Student: The target is a Suppressor of fused-like domain-containing protein from Pseudomonadota: MINSIFKNYLELYGEPTRKAKYKSPDGKVIQIFKWDEDQTDEGVVMYATMGASITLGDKEESCEFFIGLTPDADDIADALAEVALYGNGTTHVPNSGDTVTLSYDLWHGTKARSFMFTDGDEIVPSTKDEHGRQIWFIQLVPLFEEELSYKKEYGEDALWGAFENAEVPYWSSSRSSLFK

The starting nanobody is: QVQLVESGGGLVQAGDSLRLSCAASGRTSSINLMAWFRQAPGKEREFVAAIRWISGKTYYADSVRGRFTISKDNAKNTVNLRMNSLKSEDTAIYYCAARLSRGFNWEPLERSMKYWGQGTQVTVSS

This is the structural model for those sequences.
Amino acid sequence: MINSIFKNYLELYGEPTRKAKYKSPDGKVIQIFKWDEDQTDEGVVMYATMGASITLGDKEESCEFFIGLTPDADDIADALAEVALYGNGTTHVPNSGDTVTLSYDLWHGTKARSFMFTDGDEIVPSTKDEHGRQIWFIQLVPLFEEELSYKKEYGEDALWGAFENAEVPYWSSSRSSLFK
Amino acid sequence: QVQLVESGGGLVQAGDSLRLSCAASGRTSSINLMAWFRQAPGKEREFVAAIRWISGKTYYADSVRGRFTISKDNAKNTVNLRMNSLKSEDTAIYYCAARLSRGFNWEPLERSMKYWGQGTQVTVSS
């Protein structure tokens, strides 16, 4: 039962303004929720998953995913549903710094095709589901191919350092890669 | 988790300098950003300065830019706020805060800070 996950989102952000539903070939259901900027009060719209916790994790823990963006990019829902179904290619809860690359652009108007998984607990606190599992909420950060290559060569801390120094707007749906 | 302990507050005269210190203990290797906030009597708590742990990049409120300097000591997991040219309007309780996550954006927003110190009083007499 995923009622506790929705309750957690509801307490933080209220009713989502948009919902989408996806069904996998084996019948698993993923929902994607959206909250507008005034609901987050953080200068971004938020997209979040419900249903990844059915497909990923183990008896002790699982996860859901979220991302903040501005301007909104609602067609990200396809990429979010794929990540919720398949993680980073394993059923394990992704670690901070793990990445996944999709075979298509994450939303219309971007060339980014990858997400980096980051610790999101301080934005969306973890909760327990009805089975007693700890559910972690993981923030996704879109990366361009050049940024992913930099991260693979120099590591996550080096990437974040470069982003910090250049003040890269990693929440911007219209941004360009930091690297050429 | 993380515990933060401020020190260095006190009573000084306008024009004086003062140095605040914030020592972090616990899961300090996970710290992403440390910041100073302040709250004057009858006012809301406001941002003063922040420092990114990895890059060392600093941020300042306009009211303190050029007068205050935030710095970090990696070996001691300590953040310092050097306050020069103090004014009576700098009178406040100063709080150290820390965040472990990147947040939705770079903004060192008060609501994004998970860990807080107890505060230290700075009083600037004219």
């Amino acid at each position: 039962m995923i009622n506790s996950i929705f309750k957690n989102y509801l307490e933080l952000y209220g009713e989502p303004t948009r919902k989408a539903k996806y069904k996998s070939p084996d019948g698993k259901v993923i929902q994607i929720f959206k909250w507008d900027e005034d609901q987050t009060d953080e200068g971004v719209v938020m997209y979040a998953t419900m249903g990844a916790s059915i497909t990923l994790g183990d008896k002790e823990e699982s996860c859901e995913f979220f991302i903040g963006l501005t301007p909104d990019a609602d067609d990200i829902a396809d990429a979010l549903a794929e990540v919720a179904l398949y993680g980073n290619g394993t059923t394990h809860v992704p670690n901070s710094g793990d990445t996944v690359t999709l075979s298509y652009d994450l939303w219309h108007g971007t060339k980014a095709r990858s997400f980096m998984f980051t610790d999101g607990d301080e934005i969306v606190p973890s909760t327990k589901d009805e089975h007693g599992r700890q559910i972690w909420f993981i923030q996704l950060v879109p990366l361009f191919e050049e940024e992913l290559s930099y991260k693979k060569e120099y590591g996550e801390d080096a990437l974040w350092g470069a982003f910090e120094n250049a003040e890269v707007p990693y929440w911007s749906s219209s941004r360009s890669s930091l690297f050429k | 988790q993380v515990q933060l302990v401020e020190s260095g507050g006190g009573l000084v005269q306008a024009g004086d300098s003062l140095r605040l210190s914030c020592a972090a203990s616990g899961r300090t290797s996970s710290i992403n950003l440390m910041a100073w906030f302040r709250q004057a009597p009858g006012k809301e708590r406001e941002f003063v300065a922040a420092i990114r742990w990895i890059s060392g990049k600093t941020y300042y409120a306009d009211s303190v830019r050029g007068r205050f300097t935030i710095s970090k000591d990696n070996a001691k997991n300590t953040v310092n706020l050097r306050m020069n040219s103090l004014k009576s309007e700098d009178t406040a309780i100063y709080y150290c805060a820390a965040r472990l996550s990147r947040g939705f954006n770079w903004e060192p927003l008060e609501r994004s800070m998970k860990y807080w110190g107890q505060g230290t009083q700075v009083t600037v007499s004219s």

Tutor: All structures and binding effects here are computed predictions, not measurements.

Student: Counting sequentially along each chain, round one changes the binder's Asn105, in CDR3. It hydrogen-bonds with the target's Glu42 and Tyr170 and rests against Trp171. Is N105S predicted to be deleterious?

Tutor: Yes, severely. No reliable bound pose emerges. The shorter serine may be unable to bridge those loops in this parent.

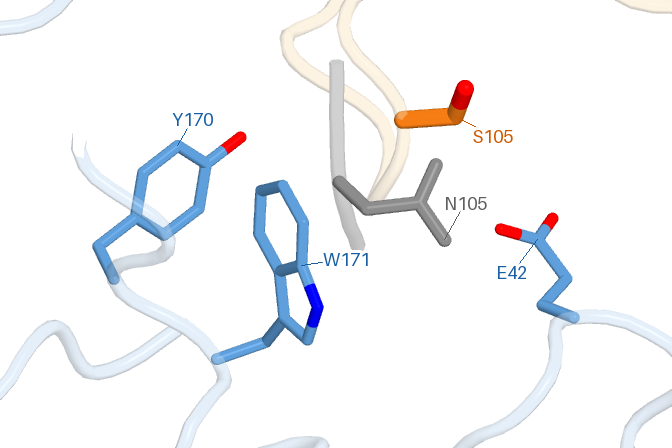
N105S near the target's Glu42, Tyr170 and Trp171, with the old side chain gray, the new one orange and target residues blue. Dashes in these pictures mark polar contacts in a single prediction; the text counts only contacts that most of the models share.

Student: The binder's Arg111, also in CDR3, forms salt bridges with the target's Asp41 and Glu42. Does the modelled R111N variant hold on as well?

Tutor: No, far less well, and its placement is uncertain. Losing a positive charge beside that acidic loop may be more than this parent tolerates.

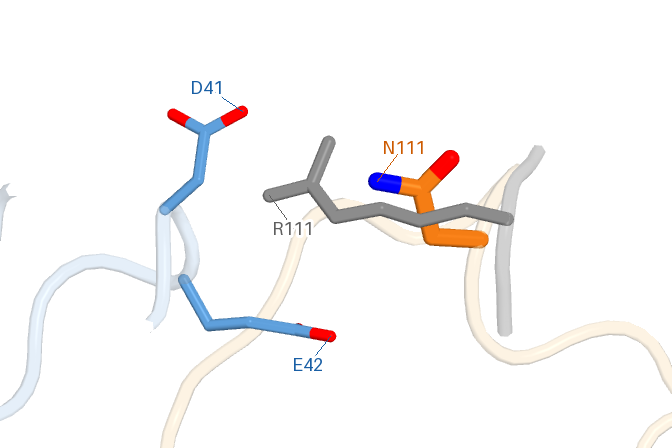
R111N overlaid on the parent's pose, beside the target's Asp41 and Glu42.

Student: Glu107 in CDR3 has no steady contact with the target. What does E107A do to the complex's predicted strength?

Tutor: It weakens it greatly, leaving no dependable pose. The contacts don't explain this; perhaps the glutamate helps shape CDR3.

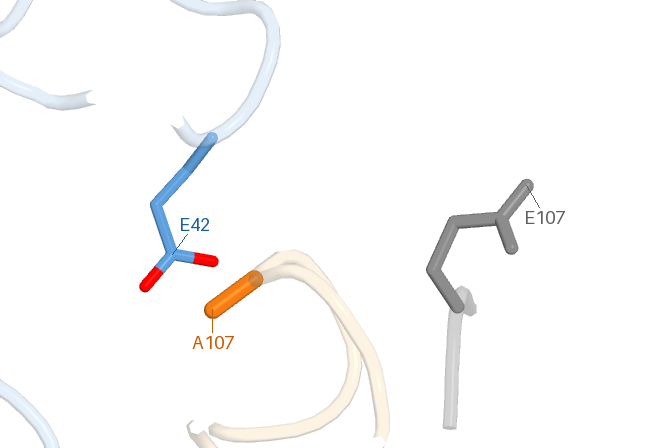
E107A overlaid on the parent's pose, with the target's Glu42.

Student: Ser55 in CDR2 hydrogen-bonds to the target's helical Glu164 through both backbone and side chain. Does S55V improve predicted recognition?

Tutor: No, recognition worsens sharply, again without a trustworthy pose. Valine has no hydroxyl to offer, and its branching may crowd the helix.

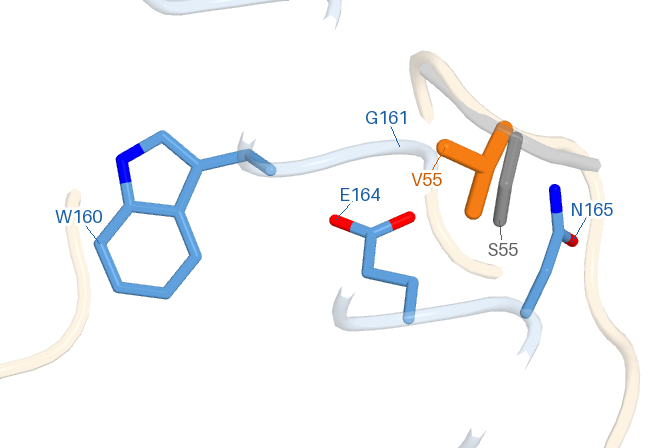
S55V overlaid on the parent's pose, near the target's Trp160, Gly161, Glu164 and Asn165.

Student: Arg52 in CDR2 lies against the same Glu164. Say we engineered R52Y into the binder. Gain, loss or no real change?

Tutor: A large predicted gain, so this becomes the parent. Tyr52 still leans on Glu164. The binder's Tyr59 gains a hydrogen bond to the target's Glu167, and Ser101 engages the target's Glu122 and Ile123 more fully, though some other CDR3 contacts go. The arginine formed no salt bridge, so a rigid ring may serve better as a packing surface.

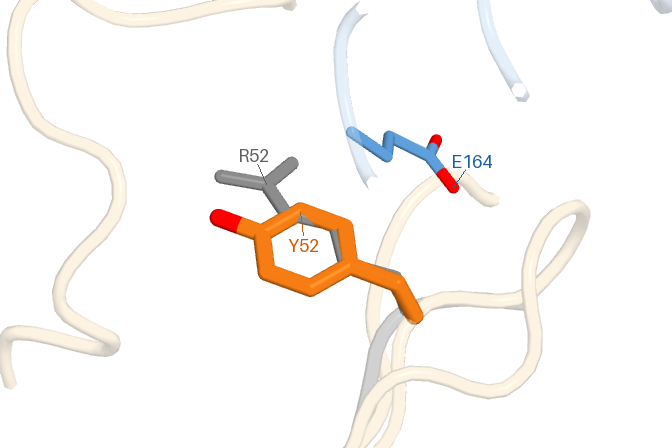
R52Y beside the target's Glu164.

Student: That CDR3 Ser101 now hydrogen-bonds with the target's Glu122 and touches Ile123. Is S101A expected to be deleterious?

Tutor: Yes, strongly. Ala101 makes no steady contact, and the binder's Leu100 and Arg111 lose hydrogen bonds too. The hydroxyl probably pins this stretch to the target's loop.

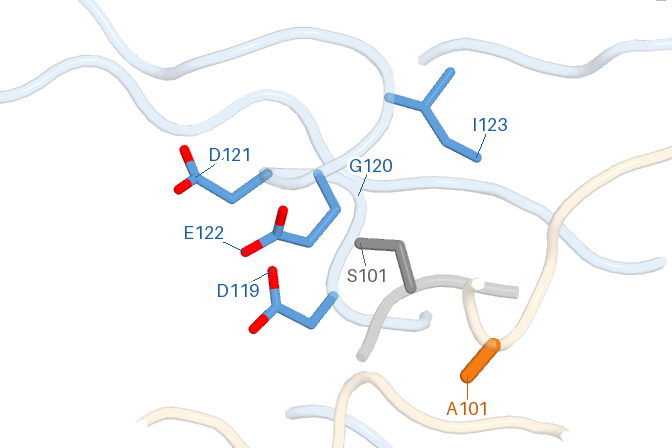
S101A beside the target's loop from Asp119 to Ile123.

Student: In this parent, the binder's Asn105 only grazes the target's Trp171. Does the N105S variant still hold on as well?

Tutor: Yes, about as well in the prediction, and serine grazes Trp171 too. The asparagine's earlier bonds are already absent, which may explain why replacing it now costs so little. We keep the parent.

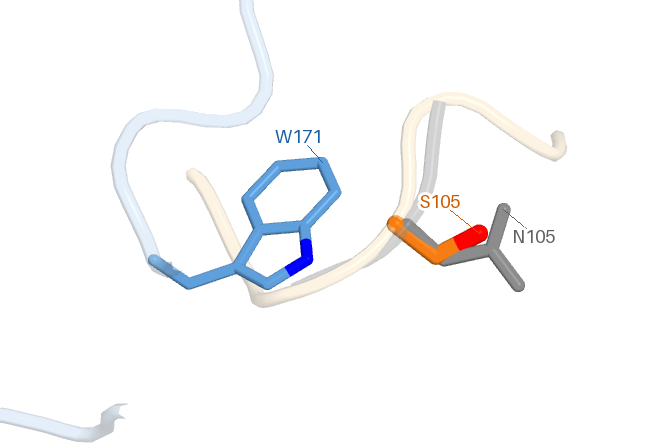
N105S beside the target's Trp171.

Student: Leu109 in CDR3 makes no lasting target contact. What does L109K do to the complex's computed strength?

Tutor: It strengthens it, and we carry it forward. Lys109 makes no steady contact either, but the binder's Ser101 trades packing on the target's Glu122 for a hydrogen bond to the backbone of Asp119, and Arg111 settles against Asp41. Positive charge may suit this acidic site from a distance, or the loop may shift.

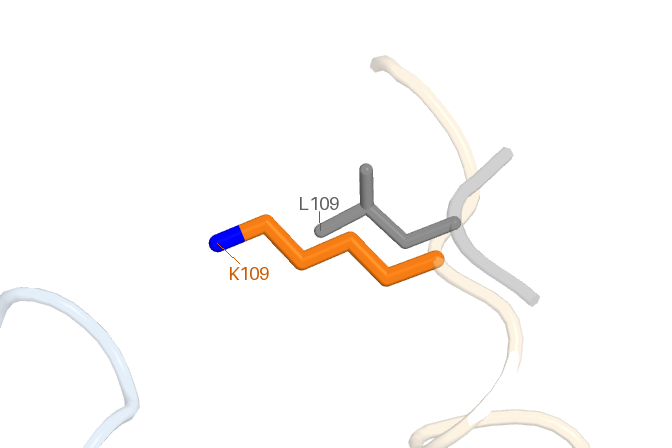
L109K, with no target residue close enough to be drawn.

Student: The binder's Asn105 still just brushes the target's Trp171. Does N105S improve predicted recognition in this new parent?

Tutor: No, recognition is essentially unaffected, and the parent stays. Serine keeps the same faint contact, suggesting that this side chain still contributes little.

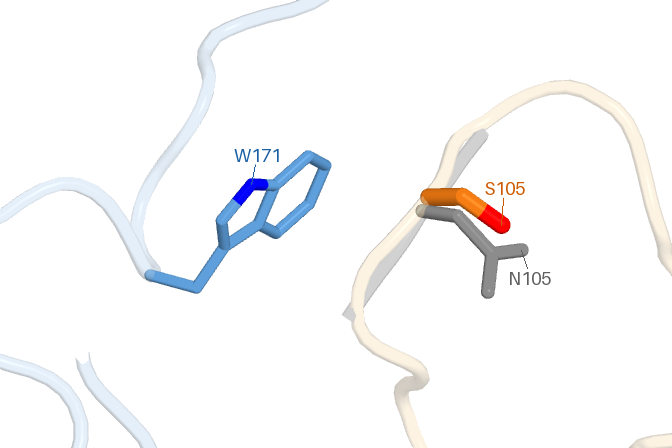
N105S next to the target's Trp171.

Student: The binder's Ser101 now bonds to the backbones of the target's Asp119 and Glu122 and touches Ile123. Say we put S101A in here. Gain, loss or no real change?

Tutor: A predicted loss, though milder than before. Alanine keeps a backbone hydrogen bond to Glu122 and nestles against it and Ile123, but both hydroxyl bonds vanish. Filling the space is apparently not enough.

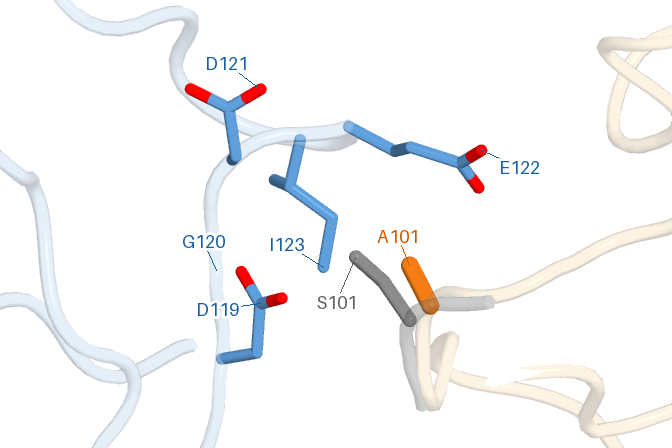
S101A against the target's Asp119, Gly120, Asp121, Glu122 and Ile123.

Student: Ile54 in CDR2 rests on the target's helical Asp157. Is I54S deleterious in the model?

Tutor: Yes, very. Serine hardly reaches Asp157 or Glu164, and the binder's Lys57 and Tyr59 lose packing on the target's Asn165 and Glu167. Isoleucine's bulk probably helps seat all of CDR2.

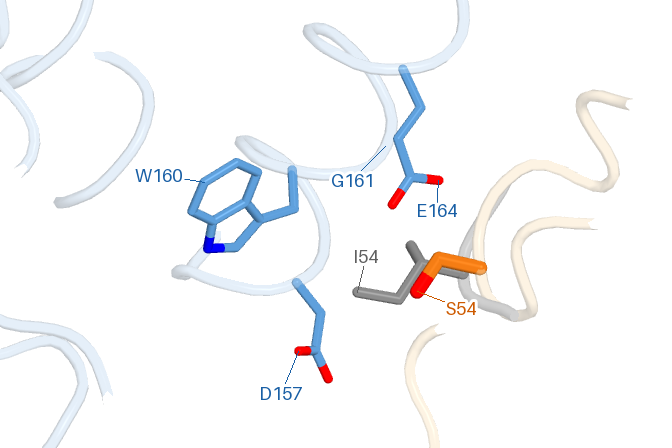
I54S near the target's Asp157, Trp160, Gly161 and Glu164.

Student: Asn32 in CDR1 only skims the target's Glu164. Does the N32V variant hold on as well as the parent?

Tutor: Yes, it is predicted to hold on better, and becomes the parent. Val32 has no steady target contact, so the contacts leave the gain unexplained. It might support the neighbouring binder loops.

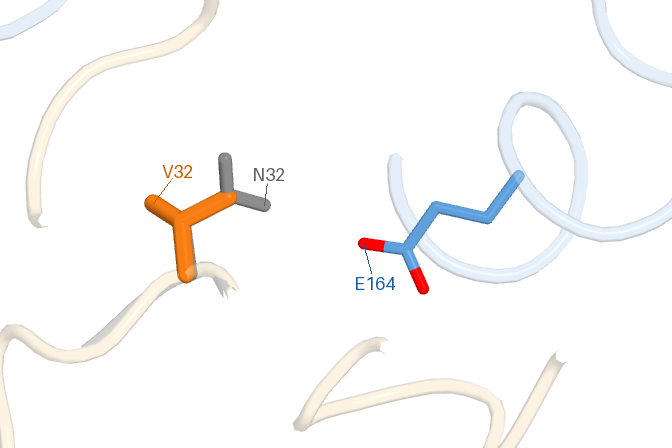
N32V near the target's Glu164.

Student: The binder's Arg111 retains a salt bridge with the target's Asp41. What does R111S do to predicted strength?

Tutor: Nothing notable, so arginine stays. Ser111 has no steady contact, and the binder's Ser101 swaps its bonds to the target's backbone for one to Glu122's side chain. R111N was very costly in the starting design, where arginine also engaged Glu42. The interface may now depend less on this position, though the replacements differ too.

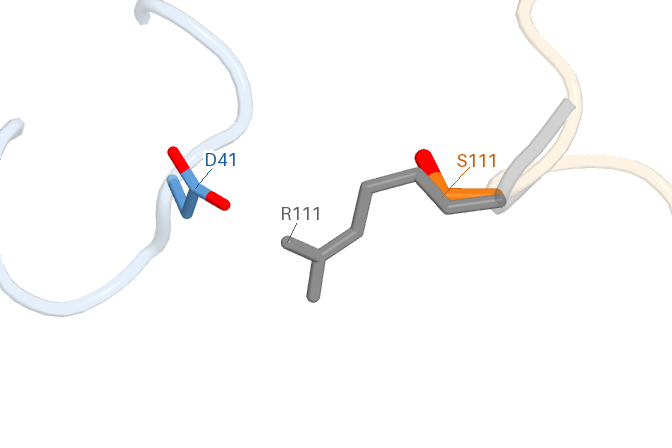
R111S near the target's Asp41.

Student: Trp106 in CDR3 packs among the target's Phe163, Glu164, Glu167, Val168, Tyr170 and Trp171, and hydrogen-bonds to the backbones of Glu167 and Val168. Does W106M improve computed recognition?

Tutor: No, recognition gets much worse. Methionine still touches the aromatic residues, now including the target's Trp160, but loses both hydrogen bonds. The binder's Ser101 also loses its bonds to the target's backbone, and a new salt bridge from Lys57 to the target's Glu167 doesn't compensate. This pocket seems to need more than a flexible, greasy chain.

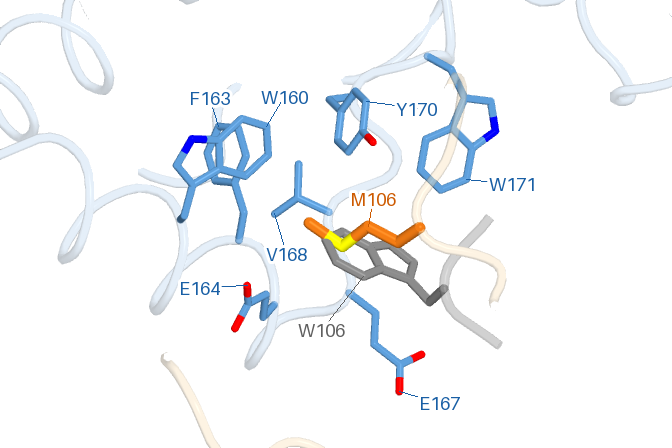
W106M among the target's Trp160, Phe163, Glu164, Glu167, Val168, Tyr170 and Trp171.

Student: Say we engineered W106Y into that same pocket instead. Gain, loss or no real change?

Tutor: No real change is predicted, so tryptophan stays. Tyrosine hydrogen-bonds to the backbones of the target's Phe163 and Val168 and lies against Glu164, Glu167, Val168 and Trp171. The Lys57 salt bridge appears here too. A ring with a hydrogen-bond donor seems to be what tyrosine and tryptophan both offer.

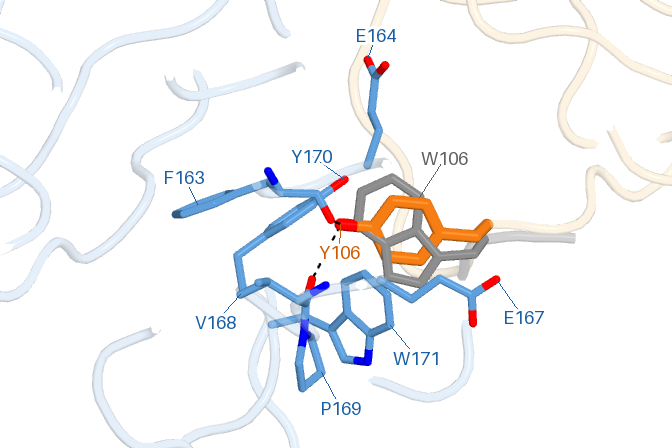
W106Y among the target's Phe163, Glu164 and Glu167 through Trp171.

Student: Which design comes out best overall?

Tutor: The one carrying N32V+R52Y+L109K, predicted to bind far better than the start, with a confidently modelled interface: QVQLVESGGGLVQAGDSLRLSCAASGRTSSIVLMAWFRQAPGKEREFVAAIYWISGKTYYADSVRGRFTISKDNAKNTVNLRMNSLKSEDTAIYYCAARLSRGFNWEPKERSMKYWGQGTQVTVSS

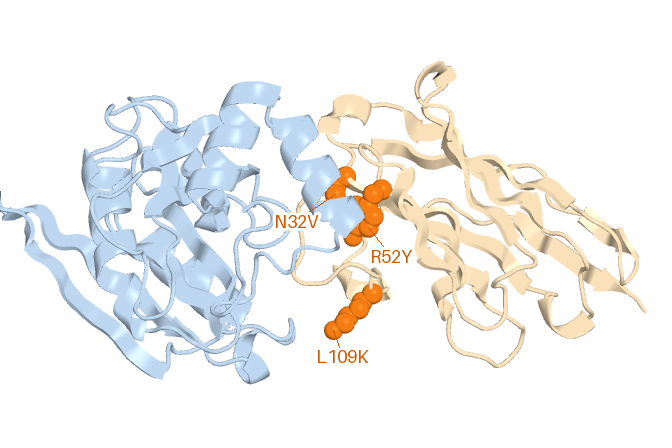
The final complex, with the target pale blue, the binder pale orange and side chains that differ from the start as orange spheres.

Student: So what does this target want from a binder?

Tutor: In CDR3, the predictions favor an aromatic hydrogen-bond donor at 106 and serine's hydroxyl at 101. In CDR2, they favor tyrosine at 52, a bulky hydrophobic residue at 54 and a small hydroxyl-bearing one at 55, along the target's Asp157 to Glu164 helix. Lysine at 109 and valine at 32 appear to help indirectly.

The binder's Phe104 also lies against the target's Val44, Met46, Ile123 and Trp171, and Arg102 forms a salt bridge with Glu164, though neither was varied.

The predictions argue against methionine at 106, alanine at 101 and serine at 54. Valine at 55 and alanine at 107 also fare badly, but were tried only in the starting design. That caveat matters, because positions 105 and 111 look sensitive there, yet each accepts serine in later parents.